# Fitting a minibinder to a strand edge and a greasy helix

A protein surface that sets an exposed β-strand beside nonpolar side chains poses two chemical problems at once. The strand needs precisely aligned hydrogen-bond partners, while the greasy patch needs a cover of matching shape. Charged residues around the rim must also find partners or stay in water.

Our target, a Sinosporangium protein of the polyketide cyclase / dehydrase and lipid transport family, offers such a site to a 67-residue minibinder. All structures and binding outcomes here are computed predictions, not measurements.

Target sequence: MDSASQGAADLLTGLGQAAVRFGNVGRAVHQAHQPFVRWEPFSRLSRSGVATGMVFVLPDGREVCFEVGVAMDGQGFRVRGEVSDEGERLVELPVSDTANVRECLVVLRAYVGEVTGPARRILDERMAALHEPD

Starting binder: SPRRYRVDYDPPDDELEIEVTGAEPVRDFYRALLEFPAENGADADEDSDTVDIIARVAREYIFENFQ

This is the structural model for those sequences.
Amino acid sequence: MDSASQGAADLLTGLGQAAVRFGNVGRAVHQAHQPFVRWEPFSRLSRSGVATGMVFVLPDGREVCFEVGVAMDGQGFRVRGEVSDEGERLVELPVSDTANVRECLVVLRAYVGEVTGPARRILDERMAALHEPD
Amino acid sequence: SPRRYRVDYDPPDDELEIEVTGAEPVRDFYRALLEFPAENGADADEDSDTVDIIARVAREYIFENFQ
């Protein structure tokens, strides 16, 4: 049987879907703020976990990142989500420990939605501040 | 700067970290991992082995495409 193989495929599919959703956000931000904001999606993978997210580079050179990730240790899956500015976490969702891939994906999908709104708000606020010098 | 793959591999500890940047590279990365023909799940019995499968597939993918 391939329960763990199906789990791995499901997890990779869910992370790929998260990356697509983040790409949609990147395009929306680009349309709203072009040419002043550059963006790059990214994914990071190690033996202990995987993350996918987006880096936005603002006109003043600051980098705003948002990402979701799954850390895998022992028998569980730990889901996280955050928005950061130059490495400072501005938003940090509660870390969720889940027992299996199905639960992990439910949380992961929710966290993708939960980081997107704050990330958009932060980017819009930063861009508004750059456009209105006092 | 080139935004494709950055791979950090520590042979003494056999640690591998991959970072992929860019819309197409990220999309291609996930597609490749899903399509990569590893003998997945032949050894697996529970979700606790999912981590090892993903790490093995990613390691094999990188070994075959960038080494």

The binder's second strand pairs with the target's strand edge, with I18, V20 and the following loop residue G22 making backbone hydrogen bonds to target L45, S43 and P41. Two binder helices cover the surface around target A8 and L12. A script chooses the changes, and each mutant is built on the running best. Target residues are always labelled as such, and all others belong to the binder.

## 1. L34->F

L34, in the first helix, rests against target A9 and L12. From what the model says, L34->F likely diminishes binding, so leucine stays.

The mutant cannot be placed reliably on the target, leaving no new contacts to inspect. A rigid ring may simply be too bulky where these helices meet.

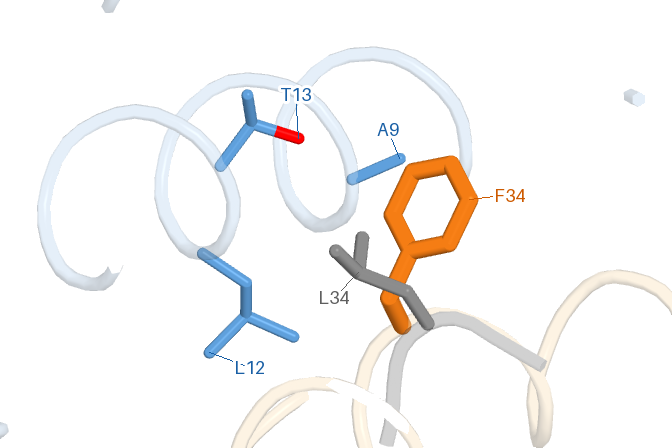
L34->F beside target A9, L12 and T13, with the old side chain in gray, the new one in orange and target residues in blue. Each close-up shows one of several predicted models, with close polar atoms joined by dashes; the text counts only contacts that most of the models share.

## 2. D47->M

D47 sits in a loop and has no lasting contact with the target. By the model's reckoning, the D47->M variant is a weaker binder than the running best, and it is dropped.

Its bound position is uncertain, and contacts do not explain the loss. Aspartate often stabilizes turns, so it may help shape the binder itself.

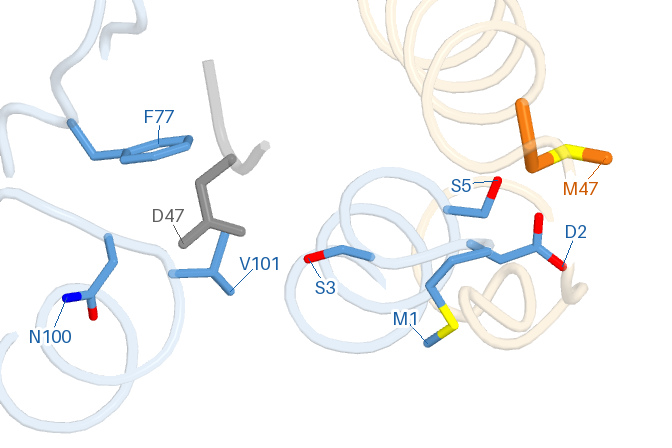
D47->M overlaid on the earlier design's pose, near target M1, D2, S3, S5, F77 and V101.

## 3. F29->Y, D45->N and D47->E

F29, in the first helix, leans on target L45, while loop residues D45 and D47 have no regular partners there. In comparison to the running best, this mutant shows a predicted loss of affinity and is set aside.

No dependable complex emerges. Burying a tyrosine hydroxyl could be costly, as could disturbing the loop, but these effects cannot be separated.

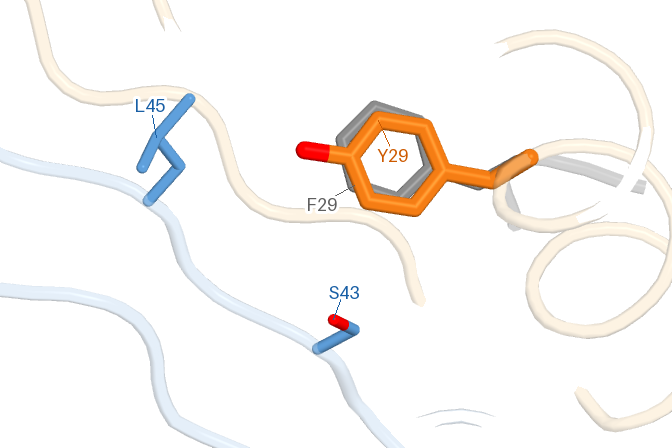
F29->Y with target S43 and L45.

## 4. D13->Q

D13 lies in a loop that does not engage the target at this point. The short version for D13->Q: likely no change in predicted binding.

Glutamine finds no partner either, as expected if the position faces water. The starting design remains the running best.

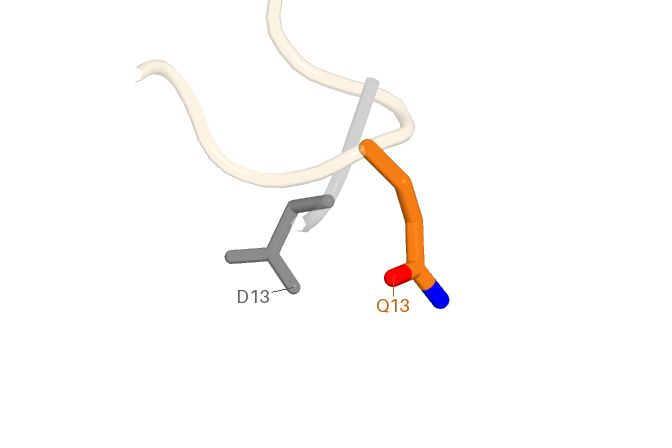
D13->Q, with no target residue near enough to draw.

## 5. A23->E

A23, at the beginning of the first helix, just grazes target P41. The model's annotation for the binder: A23->E makes it bind the target better.

Glutamate forms a salt bridge with target R27 and lies against target W39 and P41. The gain plausibly comes from using both parts of the side chain, the carbon stem for packing and the tip for charge pairing. Nearby, T21 replaces G22 as a hydrogen-bond partner of target E40. This mutant becomes the running best.

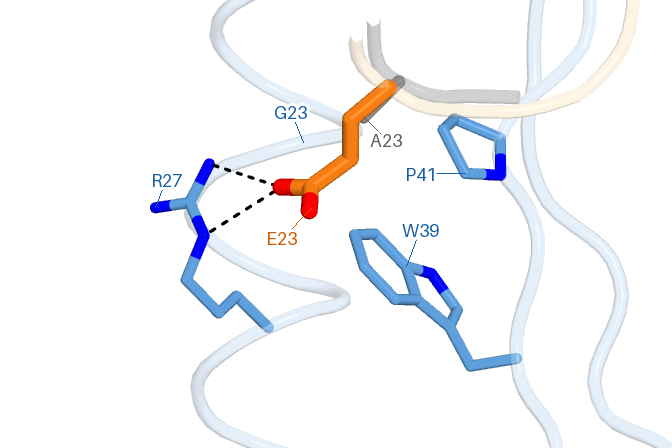
A23->E among target G23, R27, W39 and P41.

## 6. I53->R

I53, in the second helix, covers target A4, S5 and A8. Introduced into this binder, I53->R is predicted to be a major setback for binding.

The model finds no convincing way to dock it. These small target residues probably suit a compact nonpolar cover, whereas arginine brings length and a charge that is expensive to bury. Isoleucine stays.

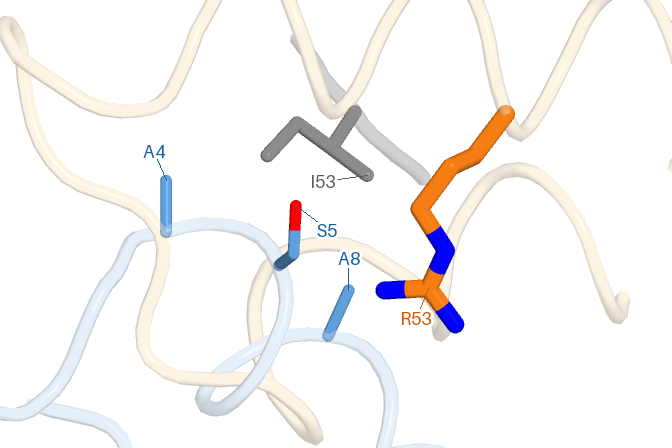
I53->R overlaid on the earlier design's pose, beside target A4, S5 and A8.

## 7. D13->N, V26->I and V51->F

D13 has no steady partner, V26 in the first helix touches target F42, and V51 in the second meets target M72 and F77. From what the model says, the combination likely enhances binding, and all three changes carry forward.

F51 keeps valine's partners and also reaches target L11, S48, G49, V50, V70 and A71. I26 adds target P41, while N13 only brushes target R47. Elsewhere, R4 and E19 gain salt bridges to target E40 and R44, and the first helix sheds some packing. A ring filling a largely nonpolar pocket is an attractive explanation, though F51 is not tested alone.

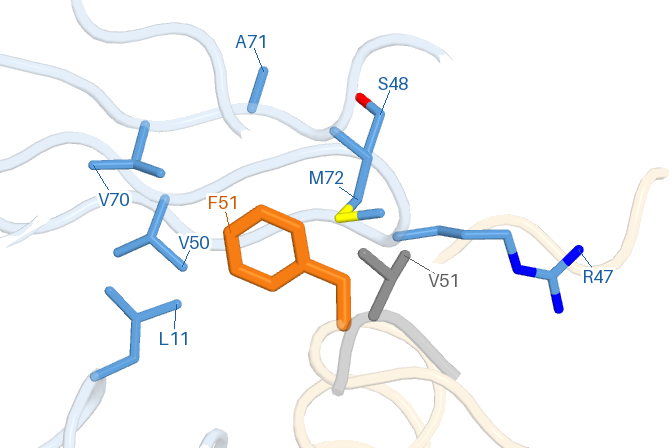
V51->F with target L11, R47, S48, V50, V70, A71 and M72.

## 8. T50->V

T50, in the second helix, sits against target A8 and F77. By the model's reckoning, the T50->V variant is a stronger binder than the running best, and takes its place.

Valine retains both contacts and adds target G7. The two side chains have nearly the same shape, so the benefit probably comes from exchanging a hydroxyl for a methyl in nonpolar surroundings.

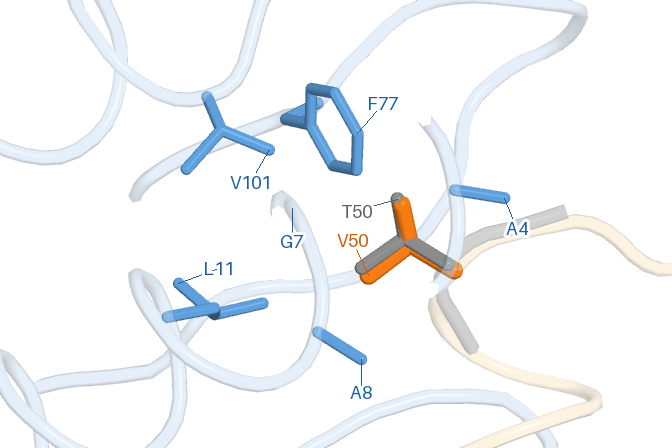
T50->V near target A4, G7, A8, L11, F77 and V101.

## 9. D43->E

D43 is a loop residue without a consistent target contact. In comparison to the running best, the binder carrying D43->E shows no change in computed affinity.

The longer side chain has the same charge and still finds nothing to hold. The change is not kept.

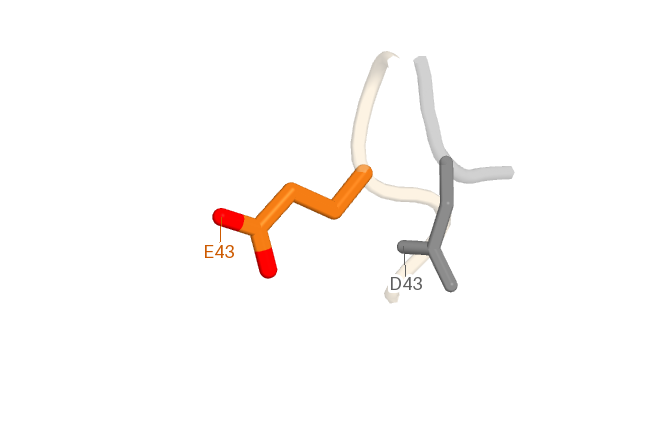
D43->E, with no target residue within drawing distance.

## 10. E17->D and D52->E

E17, on the pairing strand, skims target L45 and S46, while D52 in the second helix has no stable contact. The short version for this pair: likely no change in modelled binding.

D17 skims the same residues and E52 remains unengaged, suggesting that the length of these acids matters little here. Neither change is retained.

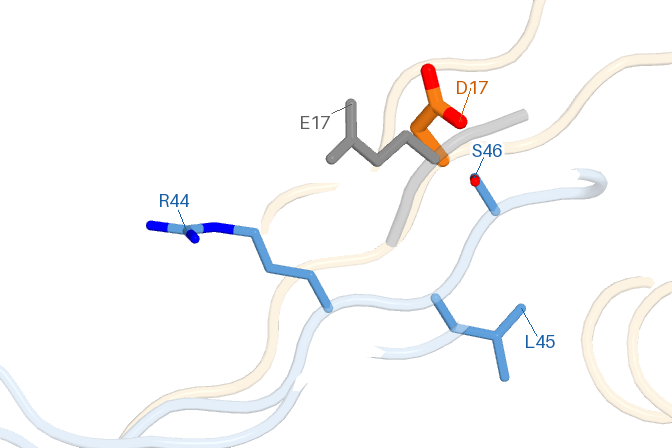
E17->D alongside target R44, L45 and S46.

## 11. R4->Q, F29->I and A55->L

Loop residue R4 forms a salt bridge with target E40, F29 rests on target L45, and A55 in the second helix touches target R47. Together, the changes are predicted to make the binder bind far worse, and are discarded.

Q4 loses the bridge, I29 hardly reaches target L45, and L55 presses against target S46 and R47. I54 also loses target L11. Less bulk at position 29 and more at 55 may unseat the helices, but no single change can be blamed.

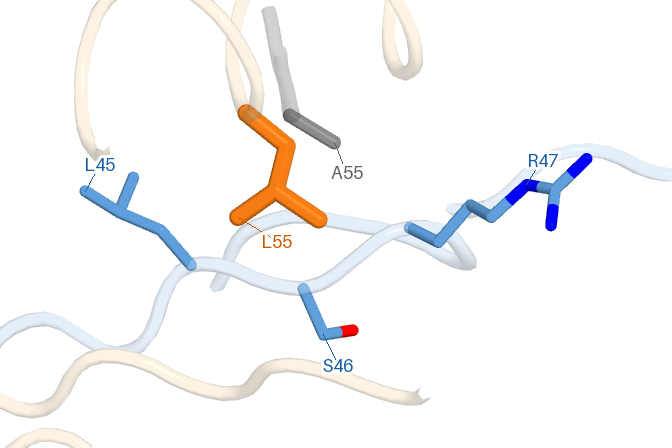
A55->L next to target L45, S46 and R47.

## 12. E15->D

E15, early in the pairing strand, makes no persistent contact. Introduced into this binder, E15->D is a neutral change for predicted binding, so glutamate stays.

Aspartate does touch target R47 and hydrogen-bonds to its backbone. An exposed hydrogen bond often just replaces one with water, which may be why it brings no advantage.

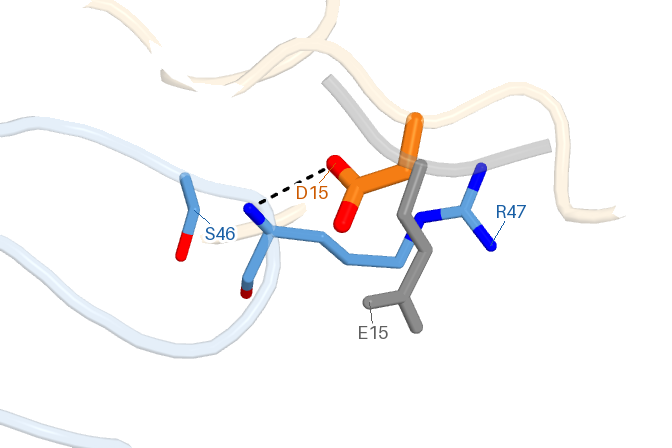
E15->D with target S46 and R47.

## 13. P37->L and A55->T

P37, late in the first helix, has no regular target partner, and A55 lies against target R47. From what the model says, this pair likely enhances binding. Both changes join the running best.

L37 covers target A8 and A9, T55 lightly touches target S46 and R47, and the backbone of G41 gains a hydrogen bond to target S5. Leucine may both extend the nonpolar face and steady the helix, although a contribution from threonine cannot be excluded.

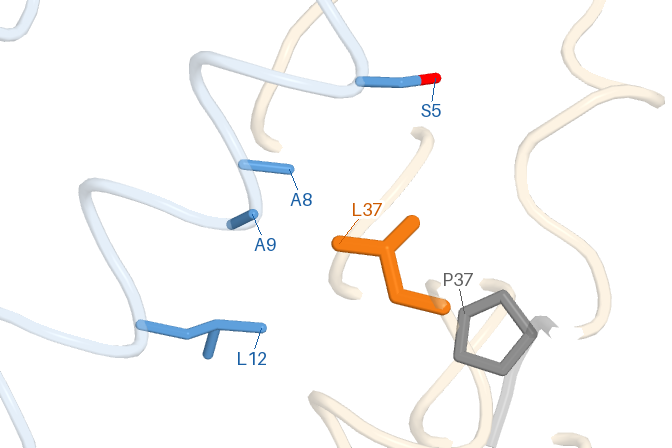
P37->L facing target S5, A8, A9 and L12.

## 14. L16->A, Y30->L and D43->E

L16, on the pairing strand, grazes target L45, S46 and R47. Y30, in the first helix, contacts target L12, L15 and G16 and hydrogen-bonds to target S43, while D43 has no partner. By the model's reckoning, this variant is a weaker binder than the running best, which stands.

L30 keeps only target L15, while A16 and E43 behave much like their predecessors. The links from R4 to target E40 and from G41 to target S5 disappear. The tyrosine's lost contacts are conspicuous but need not be the cause, since trimming L16 could loosen the binder's own core.

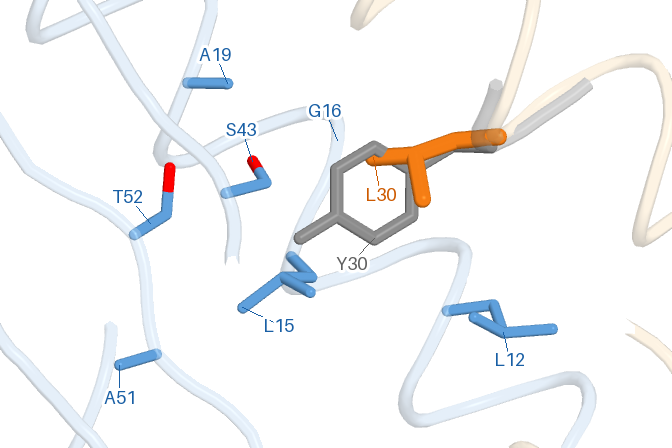
Y30->L among target L12, L15, G16, A19 and S43.

## 15. E23->K, L37->K and F51->Y

E23 pairs with target R27, L37 covers target A8 and A9, and F51 fills the pocket around target L11, V70 and M72. In comparison to the running best, this mutant shows a loss of modelled affinity and is rejected.

K23 puts a positive charge near target R27, K37 trades its nonpolar contacts for hydrogen bonds to target S5, and Y51 holds only target M72. Charge repulsion, lost packing and a hydroxyl unsuited to the pocket could each contribute.

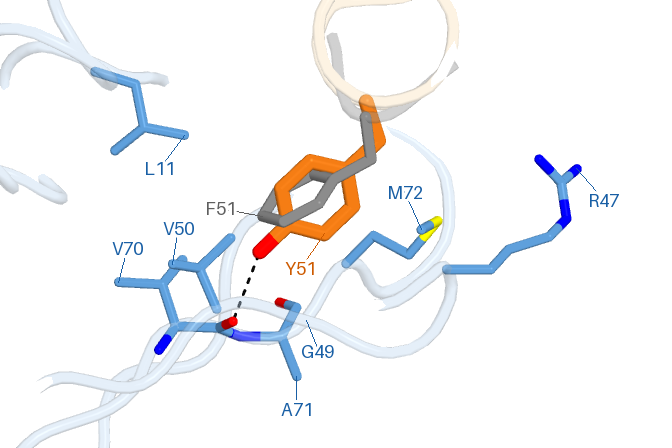
F51->Y with target L11, G49, V50, V70, A71 and M72.

## 16. R4->G, V50->P and D52->E

R4 bridges to target E40, V50 touches target G7, A8 and F77, and D52 by now bridges to target R47. The short version from the model: likely no change in binding.

Both salt bridges vanish, suggesting that they are worth little, while P50 keeps valine's contacts. Proline is nonpolar and often comfortable at the start of a helix, which may explain its tolerance here. None of these changes carries forward.

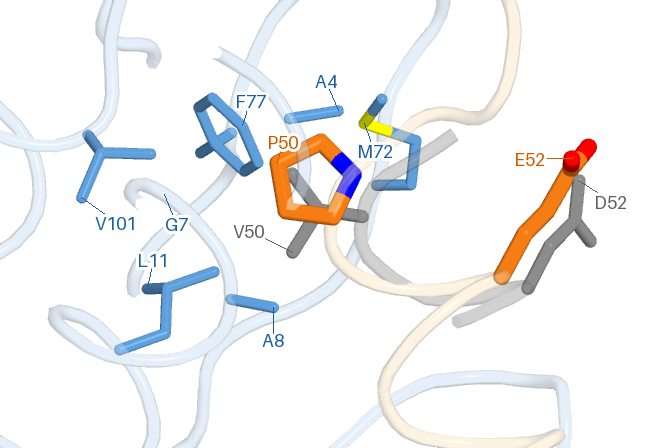
V50->P and D52->E near target G7, A8, L11, M72 and F77.

## 17. Y30->L

This time Y30, which meets target L12, L15, G16 and S43, changes alone. The model's annotation: Y30->L makes the binder bind the target about as well as before, so tyrosine stays.

Leucine again keeps only target L15 and gives up the hydrogen bond. New contacts elsewhere, such as I54 with target V50, may compensate. Since D43->E is also neutral alone, the loss in mutant 14 probably reflects L16->A or the changes acting in combination.

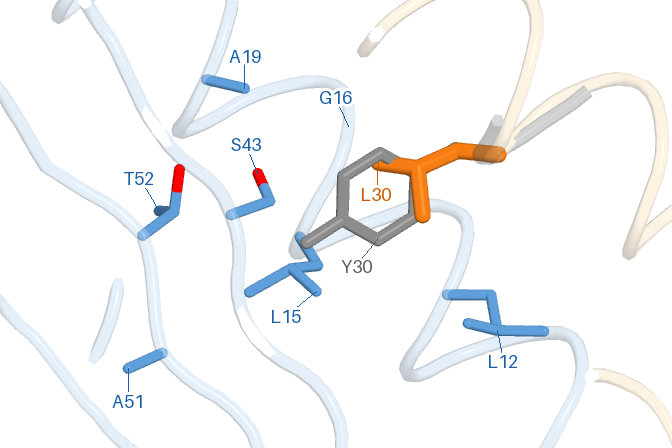
Y30->L beside target L12, L15, G16, S43, A51 and T52.

## 18. G22->L, L33->Y and L34->Q

G22 makes a backbone hydrogen bond with target P41. In the first helix, L33 and L34 both rest on target L12, with L34 also reaching target A9. Introduced together, the changes are a large setback for predicted binding, and are dropped.

The model settles on no trustworthy arrangement. The turn may need glycine's flexibility, tyrosine may crowd its neighbours, or glutamine may be too polar for this face.

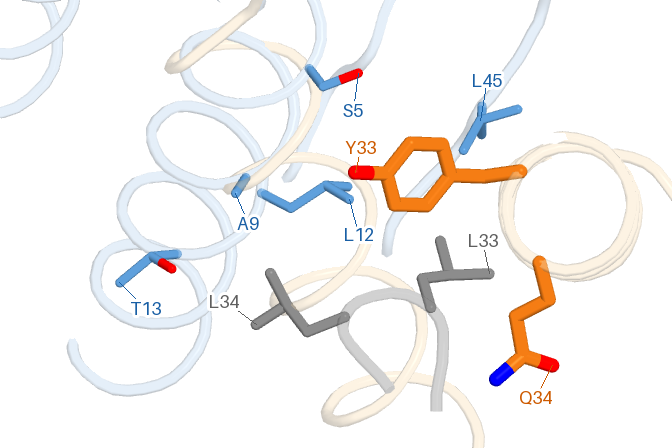
L34->Q and L33->Y overlaid on the earlier design's pose, with target S5, A9, L12, T13 and L45.

## 19. I26->L, Y30->P and D49->S

I26 lies on target P41 and F42, and Y30 spans target L12, L15, G16 and S43. Loop residue D49 bridges to target R47 and touches target M72. From what the model says, this trio likely diminishes binding sharply, leaving the running best unchanged.

L26 merely grazes target A19, P30 keeps only target L15, and S49 scarcely meets target M72. E23 also loses target G23, R27 and W39. Because leucine at position 30 sheds the same contacts without a predicted penalty, a proline distorting the middle of the helix is a reasonable suspect, though the other changes may share the blame.

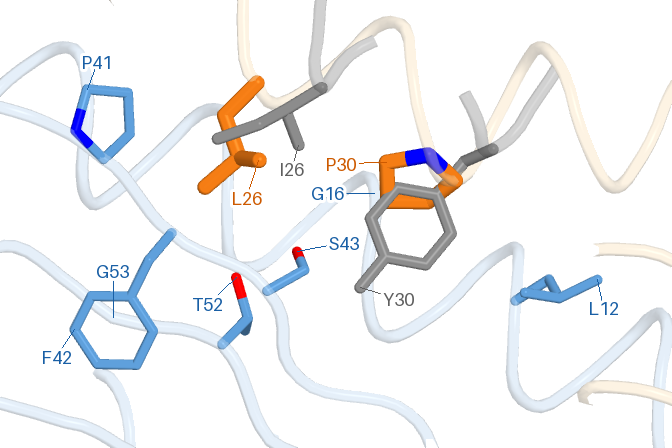
Y30->P and I26->L near target L12, G16, P41, F42 and S43.

## What this target wants from a binder

The best design overall is mutant 13, which carries D13->N, A23->E, V26->I, P37->L, T50->V, V51->F and A55->T. It is predicted to bind far better than the start, with a confidently modelled interface.

Final binder: SPRRYRVDYDPPNDELEIEVTGEEPIRDFYRALLEFLAENGADADEDSDVFDIITRVAREYIFENFQ

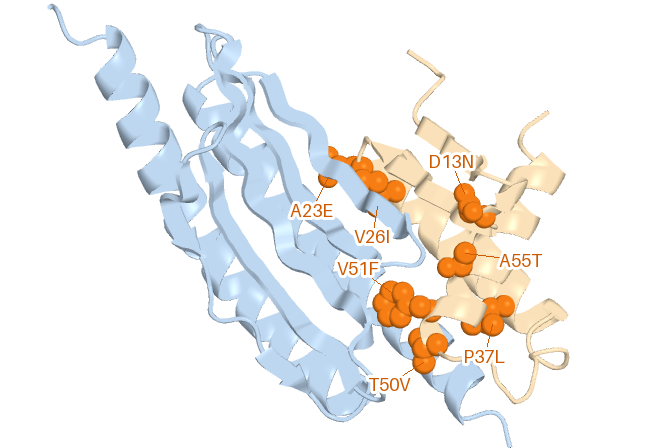
The final complex, with the target in pale blue, the binder in pale orange and side chains that differ from the start as orange spheres.

The predictions favor a binder that pairs with the target's strand through the backbones of I18, V20 and G22, then covers the adjoining surface with nonpolar side chains. L33, L34, L37, V50, I53 and I54 line the target helix around target A8 and L12. F29 and A58 meet target L45, and I26 covers target P41 and F42.

The clearest gains, each isolated by a single change, are glutamate at position 23, facing target R27, and a small nonpolar residue at position 50. Phenylalanine at 51, in the pocket by target V70 and M72, and leucine at 37 also appear favored, though their evidence comes from combined changes. The salt bridges of R4 and D52 and the hydrogen bond of Y30 look dispensable.

The predictions argue against arginine at 53, phenylalanine at 34 and methionine at loop position 47. Less directly, they warn against a positive charge at 23, polar groups at 37 and 51, smaller side chains at 16 and 29, and proline in the middle of the first helix.